Designing a minibinder against a Pseudomonadota polyketide cyclase / dehydrase and lipid transport protein

Target sequence: MSTNNFATQSSPSAIHWPDEFRPGRVPIHIRNELNVRASPDSVWQVLIDAQRWPSFYPQASEVDLGGATTLEQDLNFSWKTMGLRINCNVREFEPESRLAWDAKGVGTWAYHAWLITPTATGCHVLTEETQHGWLCRLGQLMMPGSLHIKWHQVWLEKLELEAQCLDAGKNGH

Starting binder sequence: SNREFLSKNTLDVGGYRYTVRRFRNEDGSLAFELEVESAEEDPDKQAAALAFAIFLTLQLYGDQIDPRSTIAVSWKKA

This is the structural model for those sequences.
């Protein structure tokens, strides 16, 4: 029953939302931010290497990039997360800065976006997702948004650890 | 005392915006600031929303909370 009035009246978003996924147009909007102690380049490399996500992010499995090596603009890819297979298309790809994909699974449609911004100690990483569909409405009744927000925080923390490892390897050369 | 901002999580659902901010104090302890923003005026629903903000914080960071941690909760009228 409720609408997400806050998104239509809040500060301008740093994310380039497609209209159908804009906050305020959909029932669920989650946002996770972390000040990451790793270089933007290393965070980016870990993020776009989706075939390796299952090795460090527990909610990722069965990643299929259709023959591509890493994520790239307009790539169609699929993976399983939180019990669902989702089919994605990369809608925005700005190296070391922006990555976004739309996602479609059974009863769910989502837009997931990342923004990496350099800082004095590494980078700030923002990840946001908007969701709609009948399955996300069922999830609101049972566990309204808390599962996704928790796991996306875990994803950010695991990305940081992996990126720190990459940074350490580069310095070791 | 200067503290370091670590992370921020925001959930918009059901006419409520739940925000959790996590900081590290100079002594290494963690501080959490929870905010619920809504136009809701029913005190019972406001209380339930504040309780849900605490639940979200425990889901996110429950394994990091210890006796030195602080949690501050506030309401913001939309």
């Amino acid at each position: 029953m409720s609408t997400n009035n806050f998104a239509t009246q809040s500060s301008p978003s740093a994310i380039h939302w497609p209209d159908e996924f804009r906050p305020g147009r959909v029932p669920i909007h989650i946002r996770n931010e972390l000040n990451v102690r790793a270089s933007p380049d290393s965070v980016w490399q870990v993020l776009i290497d989706a075939q390796r996500w299952p090795s460090f992010y527990p909610q990722a499995s069965e990643v299929d990039l259709g023959g591509a090596t890493t994520l790239e603009q307009d790539l169609n890819f699929s993976w399983k997360t939180m019990g669902l297979r989702i089919n994605c298309n990369v809608r925005e790809f700005e190296p070391e800065s922006r990555l976004a994909w739309d996602a479609k699974g059974v009863g769910t449609w989502a837009y997931h976006a990342w923004l990496i911004t350099p800082t004095a100690t590494g980078c700030h990483v923002l990840t946001e997702e908007t969701q709609h569909g009948w399955l996300c409405r069922l999830g609101q009744l049972m566990m309204p948004g808390s599962l996704h927000i928790k796991w996306h925080q875990v994803w950010l923390e695991k990305l940081e650890l992996e990126a720190q490892c990459l940074d350490a390897g580069k310095n070791g050369h | 005392s200067n503290r370091e901002f670590l992370s921020k999580n925001t959930l918009d659902v059901g006419g409520y915006r739940y925000t959790v901010r996590r900081f590290r104090n100079e002594d290494g302890s963690l501080a959490f600031e929870l905010e619920v923003e809504s136009a809701e005026e029913d005190p019972d629903k406001q209380a339930a929303a504040l309780a849900f903000a605490i639940f979200l914080t425990l889901q996110l960071y429950g394994d990091q909370i210890d006796p030195r941690s602080t949690i501050a909760v506030s309401w913001k009228k939309a």

All structures and outcomes here are computed from structure predictions, and none is measured in an experiment.

Design 1. Replacing Gly14 with Tyr, in a binder loop, severely compromises predicted affinity. Gly14 only grazes target Gln140, and with Tyr the binder can no longer be placed reliably on the target. The loop may need glycine's backbone freedom, or may lack room for a ring. The starting binder remains the parent sequence.

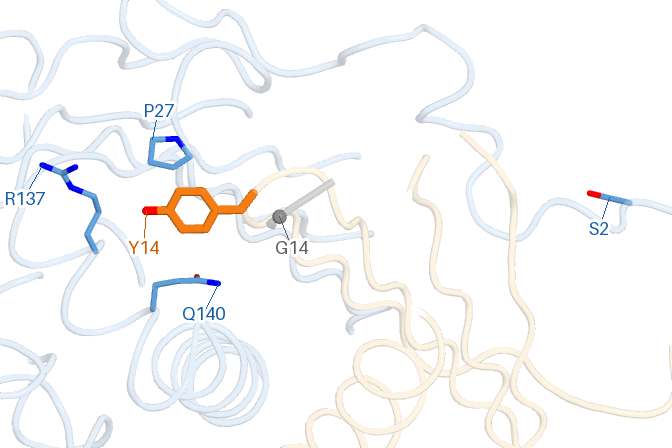
Gly14 to Tyr near target Pro27, Arg137 and Gln140, with the old side chain gray, the new one orange and target residues blue. Here and below, any dashes link polar atoms that lie close in one sampled model; only those that persist from model to model count as bonds in the text.

Design 2. All told, the Leu60 to Tyr variant is predicted to bind the target far more weakly. Leu60, on the binder's first helix, rests against Ile149 and Gln153 of a target helix. The variant has no dependable binding geometry, which suggests that a long, rigid ring fits poorly here. Leu60 stays.

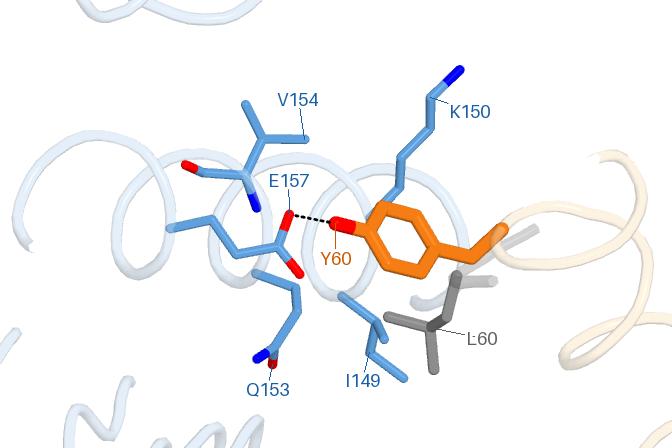
Leu60 to Tyr, with target Ile149, Gln153 and Glu157.

Design 3. Predicted affinity following Thr57 to Leu turns out higher. Neither residue at this position in the binder's first helix keeps a steady contact with the target, so contacts do not explain the gain. Leucine suits helices better than threonine and may stabilize the binder's own fold. This design becomes the parent sequence.

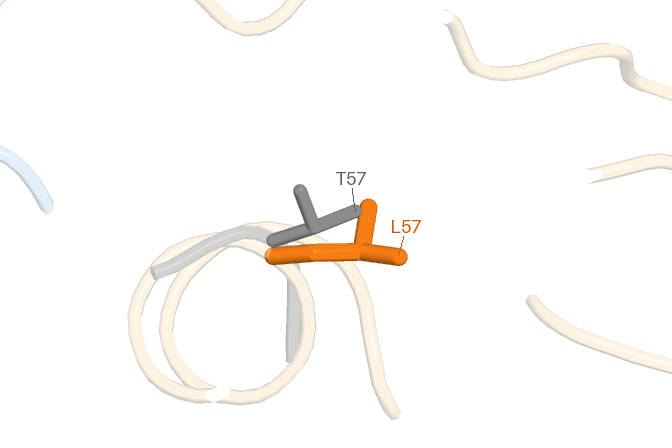
Thr57 to Leu, with no target residue close enough to be drawn.

Design 4. For predicted binding, Glu4 to Gln together with Leu60 to Lys is very harmful. In the parent sequence, Glu4 on the binder's first strand forms a salt bridge with target Arg37. Glutamine removes that negative charge, while lysine brings a positive one to a nonpolar contact near target Ile149. The modelled complex becomes too uncertain to interpret, and either replacement could be responsible. Both are dropped.

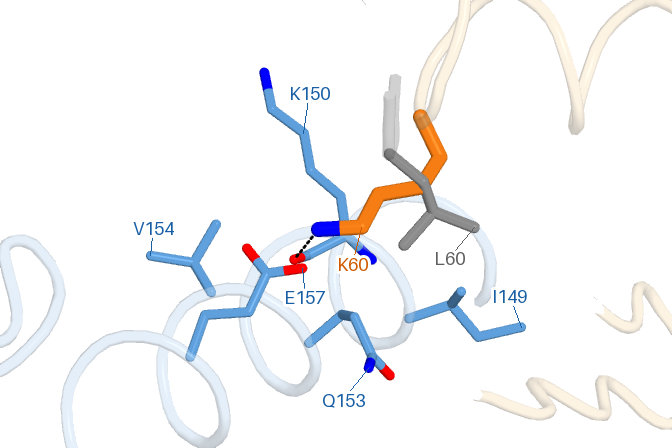
Leu60 to Lys, with target Ile149, Lys150 and Gln153.

Design 5. Should Phe52 be replaced with Val, recognition of the target is expected to deteriorate. Phe52, in the binder's first helix, only brushes target Ser146, whereas valine settles against target Met143. That new contact does not bring a gain. Perhaps the smaller, β-branched residue supports the helix and its surroundings less well. Phe52 is retained.

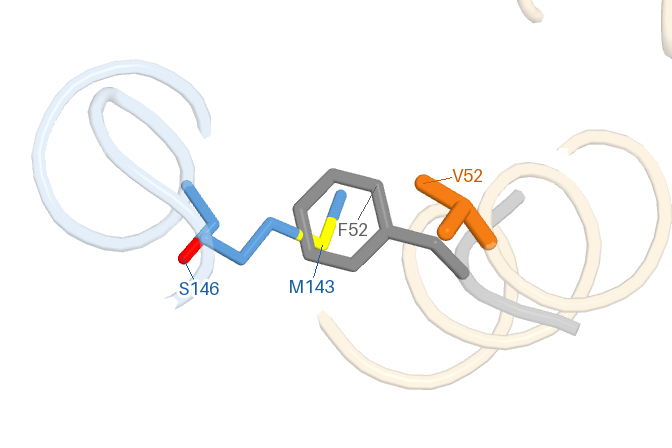
Phe52 to Val, with target Met143 and Ser146.

Design 6. Replacing Thr10 with Ile improves predicted affinity. Both residues, on the binder's first strand, form a backbone hydrogen bond with target Arg31 and lie against that residue. Isoleucine keeps the β-branching that suits a strand, and its extra nonpolar surface may better cover the aliphatic part of the arginine. The parent sequence now carries Leu57 and Ile10.

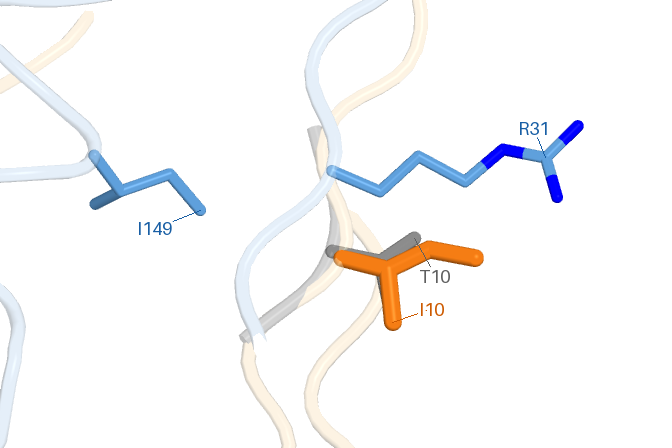
Thr10 to Ile, with target Arg31 and Ile149.

Design 7. The variant combining Leu6 to Met and Ile10 to Asp is predicted to bind more weakly. Met6 preserves the backbone hydrogen bond to target Asn35. Asp10 keeps the contacts with target Arg31 and adds a salt bridge to it, but also sits near the like charge of target Glu33. Binder Phe55 loses contact with target Ser146. Repulsion and aspartate's low strand propensity may outweigh the salt bridge, although Met6 could contribute too. Neither is kept.

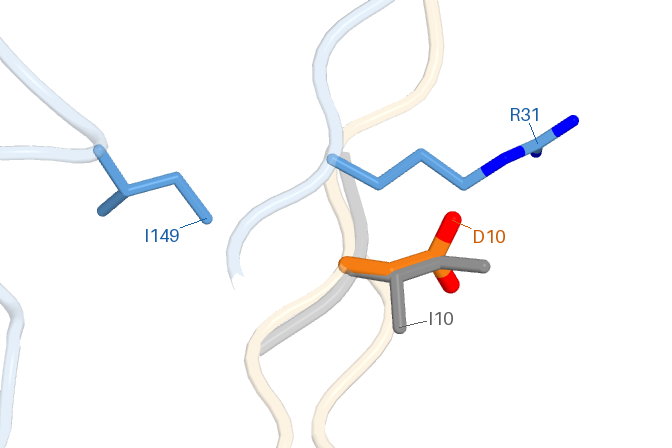
Ile10 to Asp, with target Arg31 and Ile149.

Design 8. Computed affinity following Phe5 to Glu comes out lower. On the binder's first strand, Phe5 lies against target Asn35 and makes a backbone hydrogen bond to it. Glutamate retains only the hydrogen bond, and binder Phe55 again leaves target Ser146. The ring seems to supply useful surface contact that a flexible acid does not. The parent sequence stands.

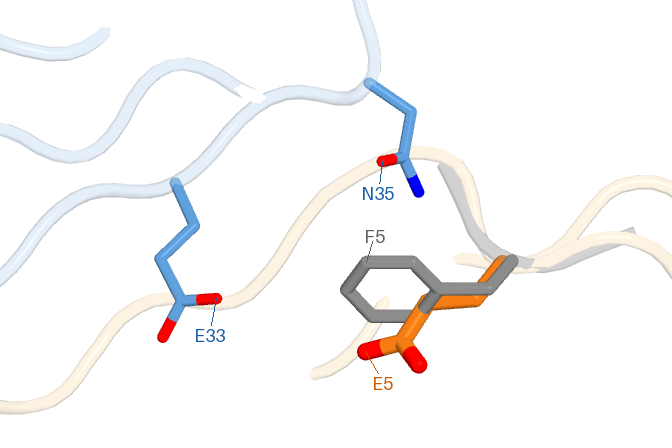
Phe5 to Glu, with target Glu33 and Asn35.

Design 9. Tyr61 to Gln does great harm to predicted binding. Tyr61, on the binder's first helix, both hydrogen-bonds to target Gln153 and leans on it, while glutamine holds no steady contact. The binder's first strand also shifts. Lys8 gains backbone hydrogen bonds to target Arg31 and Glu33, but Glu4 loses its salt bridge to target Arg37, and Phe5 and Leu6 lose their hydrogen bonds to target Asn35. The tyrosine may therefore help position the whole binder, and it stays.

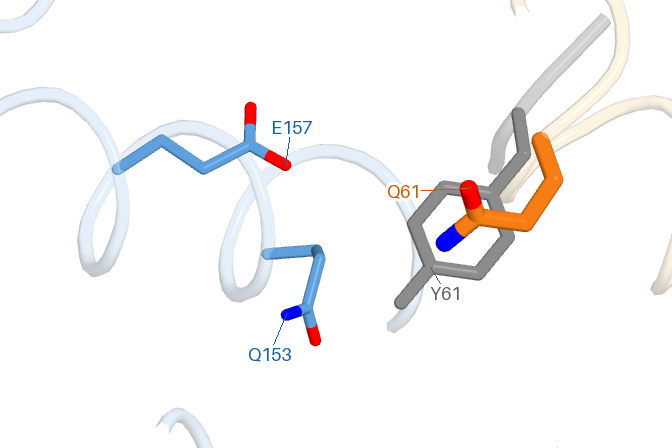
Tyr61 to Gln, with target Gln153 and Glu157.

Design 10. If Phe5 to Tyr and Ile10 to Glu are made together, recognition of the target is expected to deteriorate sharply. Tyr5 keeps the backbone hydrogen bond to target Asn35, but its side chain now meets target Asn4 instead. Glu10 retains the contacts with target Arg31 without forming a salt bridge. These modest changes do not readily explain so large a loss. An acid at binder position 10 is common to this design and design 7, though neither isolates it. Both replacements are discarded.

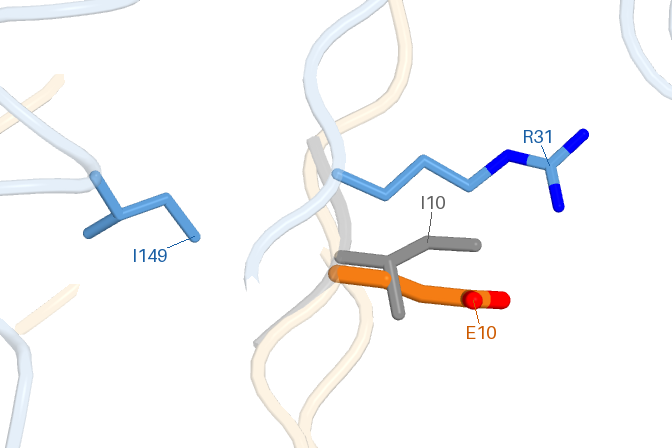
Ile10 to Glu, with target Arg31 and Ile149.

Design 11. With Leu11 to Phe, predicted affinity is heavily compromised. Leu11, on the binder's first strand, sits against Gly145 in a target helix. Phenylalanine touches target Ile30 as well, yet binder Val13 and Phe52 lose contact with target Pro144, and binder Phe55 with target Ser146. The larger side chain probably wedges the neighboring surfaces apart. Leu11 is retained.

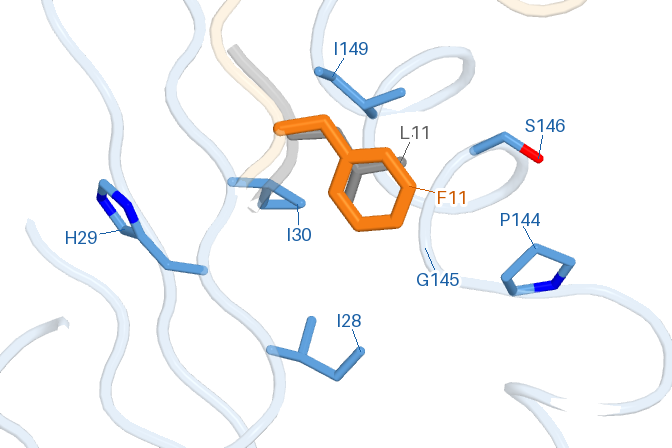
Leu11 to Phe, with target Ile30, Pro144, Gly145 and Ser146.

Design 12. Overall, the variant with Asn9 to Arg and Leu60 to Val is predicted to bind much more weakly. Asn9, on the binder's first strand, hydrogen-bonds to target Asn32 and Gln153 and touches target Ile149, while Leu60 also rests on Gln153. The variant yields no trustworthy arrangement of the complex. Arginine may be too long for this site, or valine too short to do leucine's job, and the two effects cannot be separated. The parent sequence is unchanged.

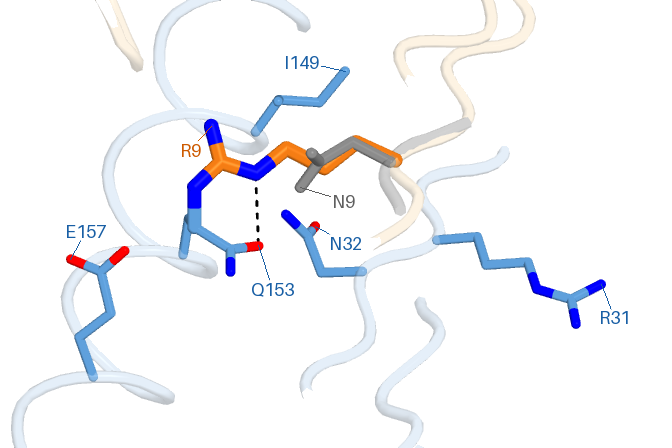
Asn9 to Arg, with target Asn32, Ile149 and Gln153.

Design 13. Modelled affinity after Asn9 to Ser is lower. Serine keeps the same partners, target Asn32, Gln153 and Ile149, and binder Lys8 gains a salt bridge with target Glu33. However, binder Phe5 loses its hydrogen bond to target Asn35, binder Ser7 leaves target Leu34, and binder Phe52 leaves target Pro144. The shorter side chain may reach its partners only by shifting the binder slightly. Asn9 stays.

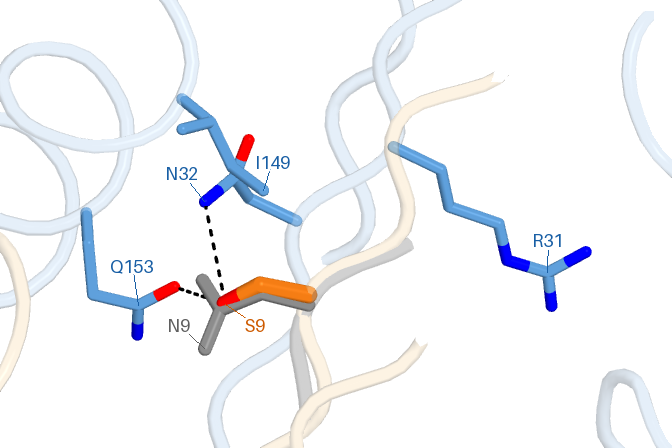
Asn9 to Ser, with target Asn32, Ile149 and Gln153.

Design 14. For predicted binding, the binder replacements Glu33 to Asp and Phe55 to Tyr are jointly beneficial. Position 33, on the binder's third strand, has no lasting target contact with either acid. In the first helix, Phe55 lies against target Ser146, which tyrosine only skims. The contacts offer no explanation for the gain, and neither replacement can be credited alone. Both enter the parent sequence.

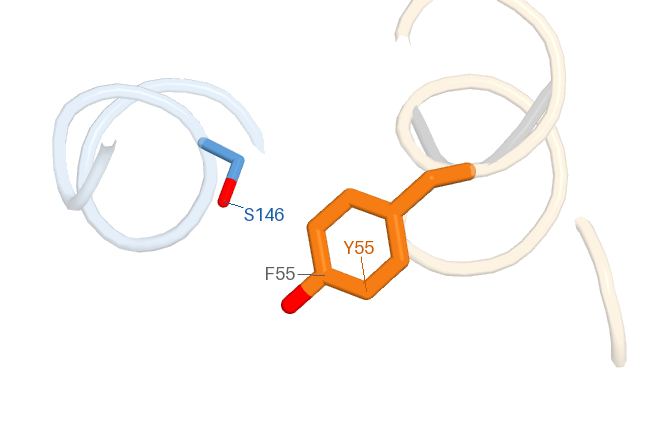
Phe55 to Tyr, with target Ser146.

Design 15. Should Leu11 be replaced with Arg, recognition of the target is predicted to worsen greatly. Like phenylalanine before it, arginine keeps the contact with target Gly145 and extends to target Ile30. Both results suggest a space that suits leucine and tolerates larger residues poorly, and arginine may pay a further cost for bringing charge into nonpolar surroundings. The replacement is rejected.

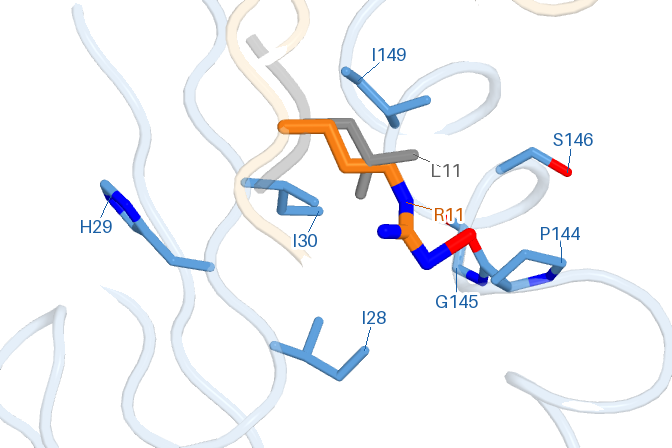
Leu11 to Arg, with target Ile30, Pro144 and Gly145.

Design 14 is the best overall, combining Thr10 to Ile, Glu33 to Asp, Phe55 to Tyr and Thr57 to Leu. It is predicted to bind far better than the starting binder, and its interface is modelled with confidence.

Final binder sequence: SNREFLSKNILDVGGYRYTVRRFRNEDGSLAFDLEVESAEEDPDKQAAALAFAIYLLLQLYGDQIDPRSTIAVSWKKA

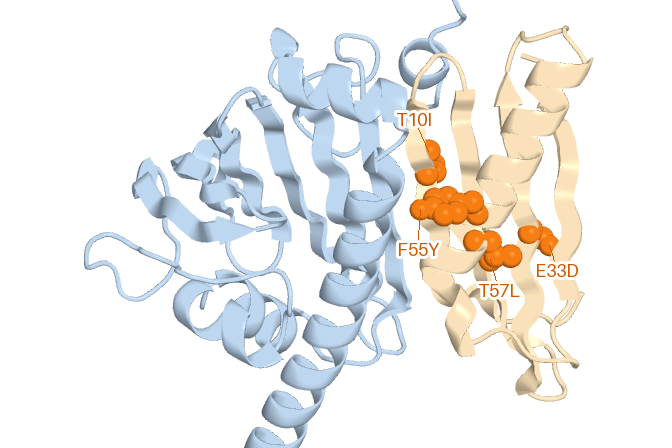
The final complex, with the target pale blue, the binder pale orange and side chains that differ from the start as orange spheres.

The predictions favor a binder strand that pairs with a target strand, with the backbones of binder residues 6, 8, 10 and 12 hydrogen-bonding to target Asn35, Glu33, Arg31 and His29, respectively. Along the binder strand they favor phenylalanine at 5 against target Asn35, asparagine at 9 bridging target Asn32 and Gln153, nonpolar β-branched isoleucine at 10 against target Arg31, and leucine at 11 against target Gly145, with glycine in the loop at 14. Salt bridges from binder Glu4 to target Arg37 and from binder Arg22 to target Glu157 are present at both start and finish, though neither is tested alone.

On the binder helix, the predictions favor leucine at 60 and the ring and hydroxyl of tyrosine at 61, both meeting target Gln153, along with phenylalanine over valine at 52. Leu57 and the Asp33 and Tyr55 pair also help, for reasons the contacts leave open. The predictions disfavor extra bulk at binder positions 11, 14 and 60, shortening Asn9, losing the ring at 5 or 61, and possibly acids at 10. An added contact or salt bridge is not enough to favor a design, as several variants gain one and still fall in predicted affinity.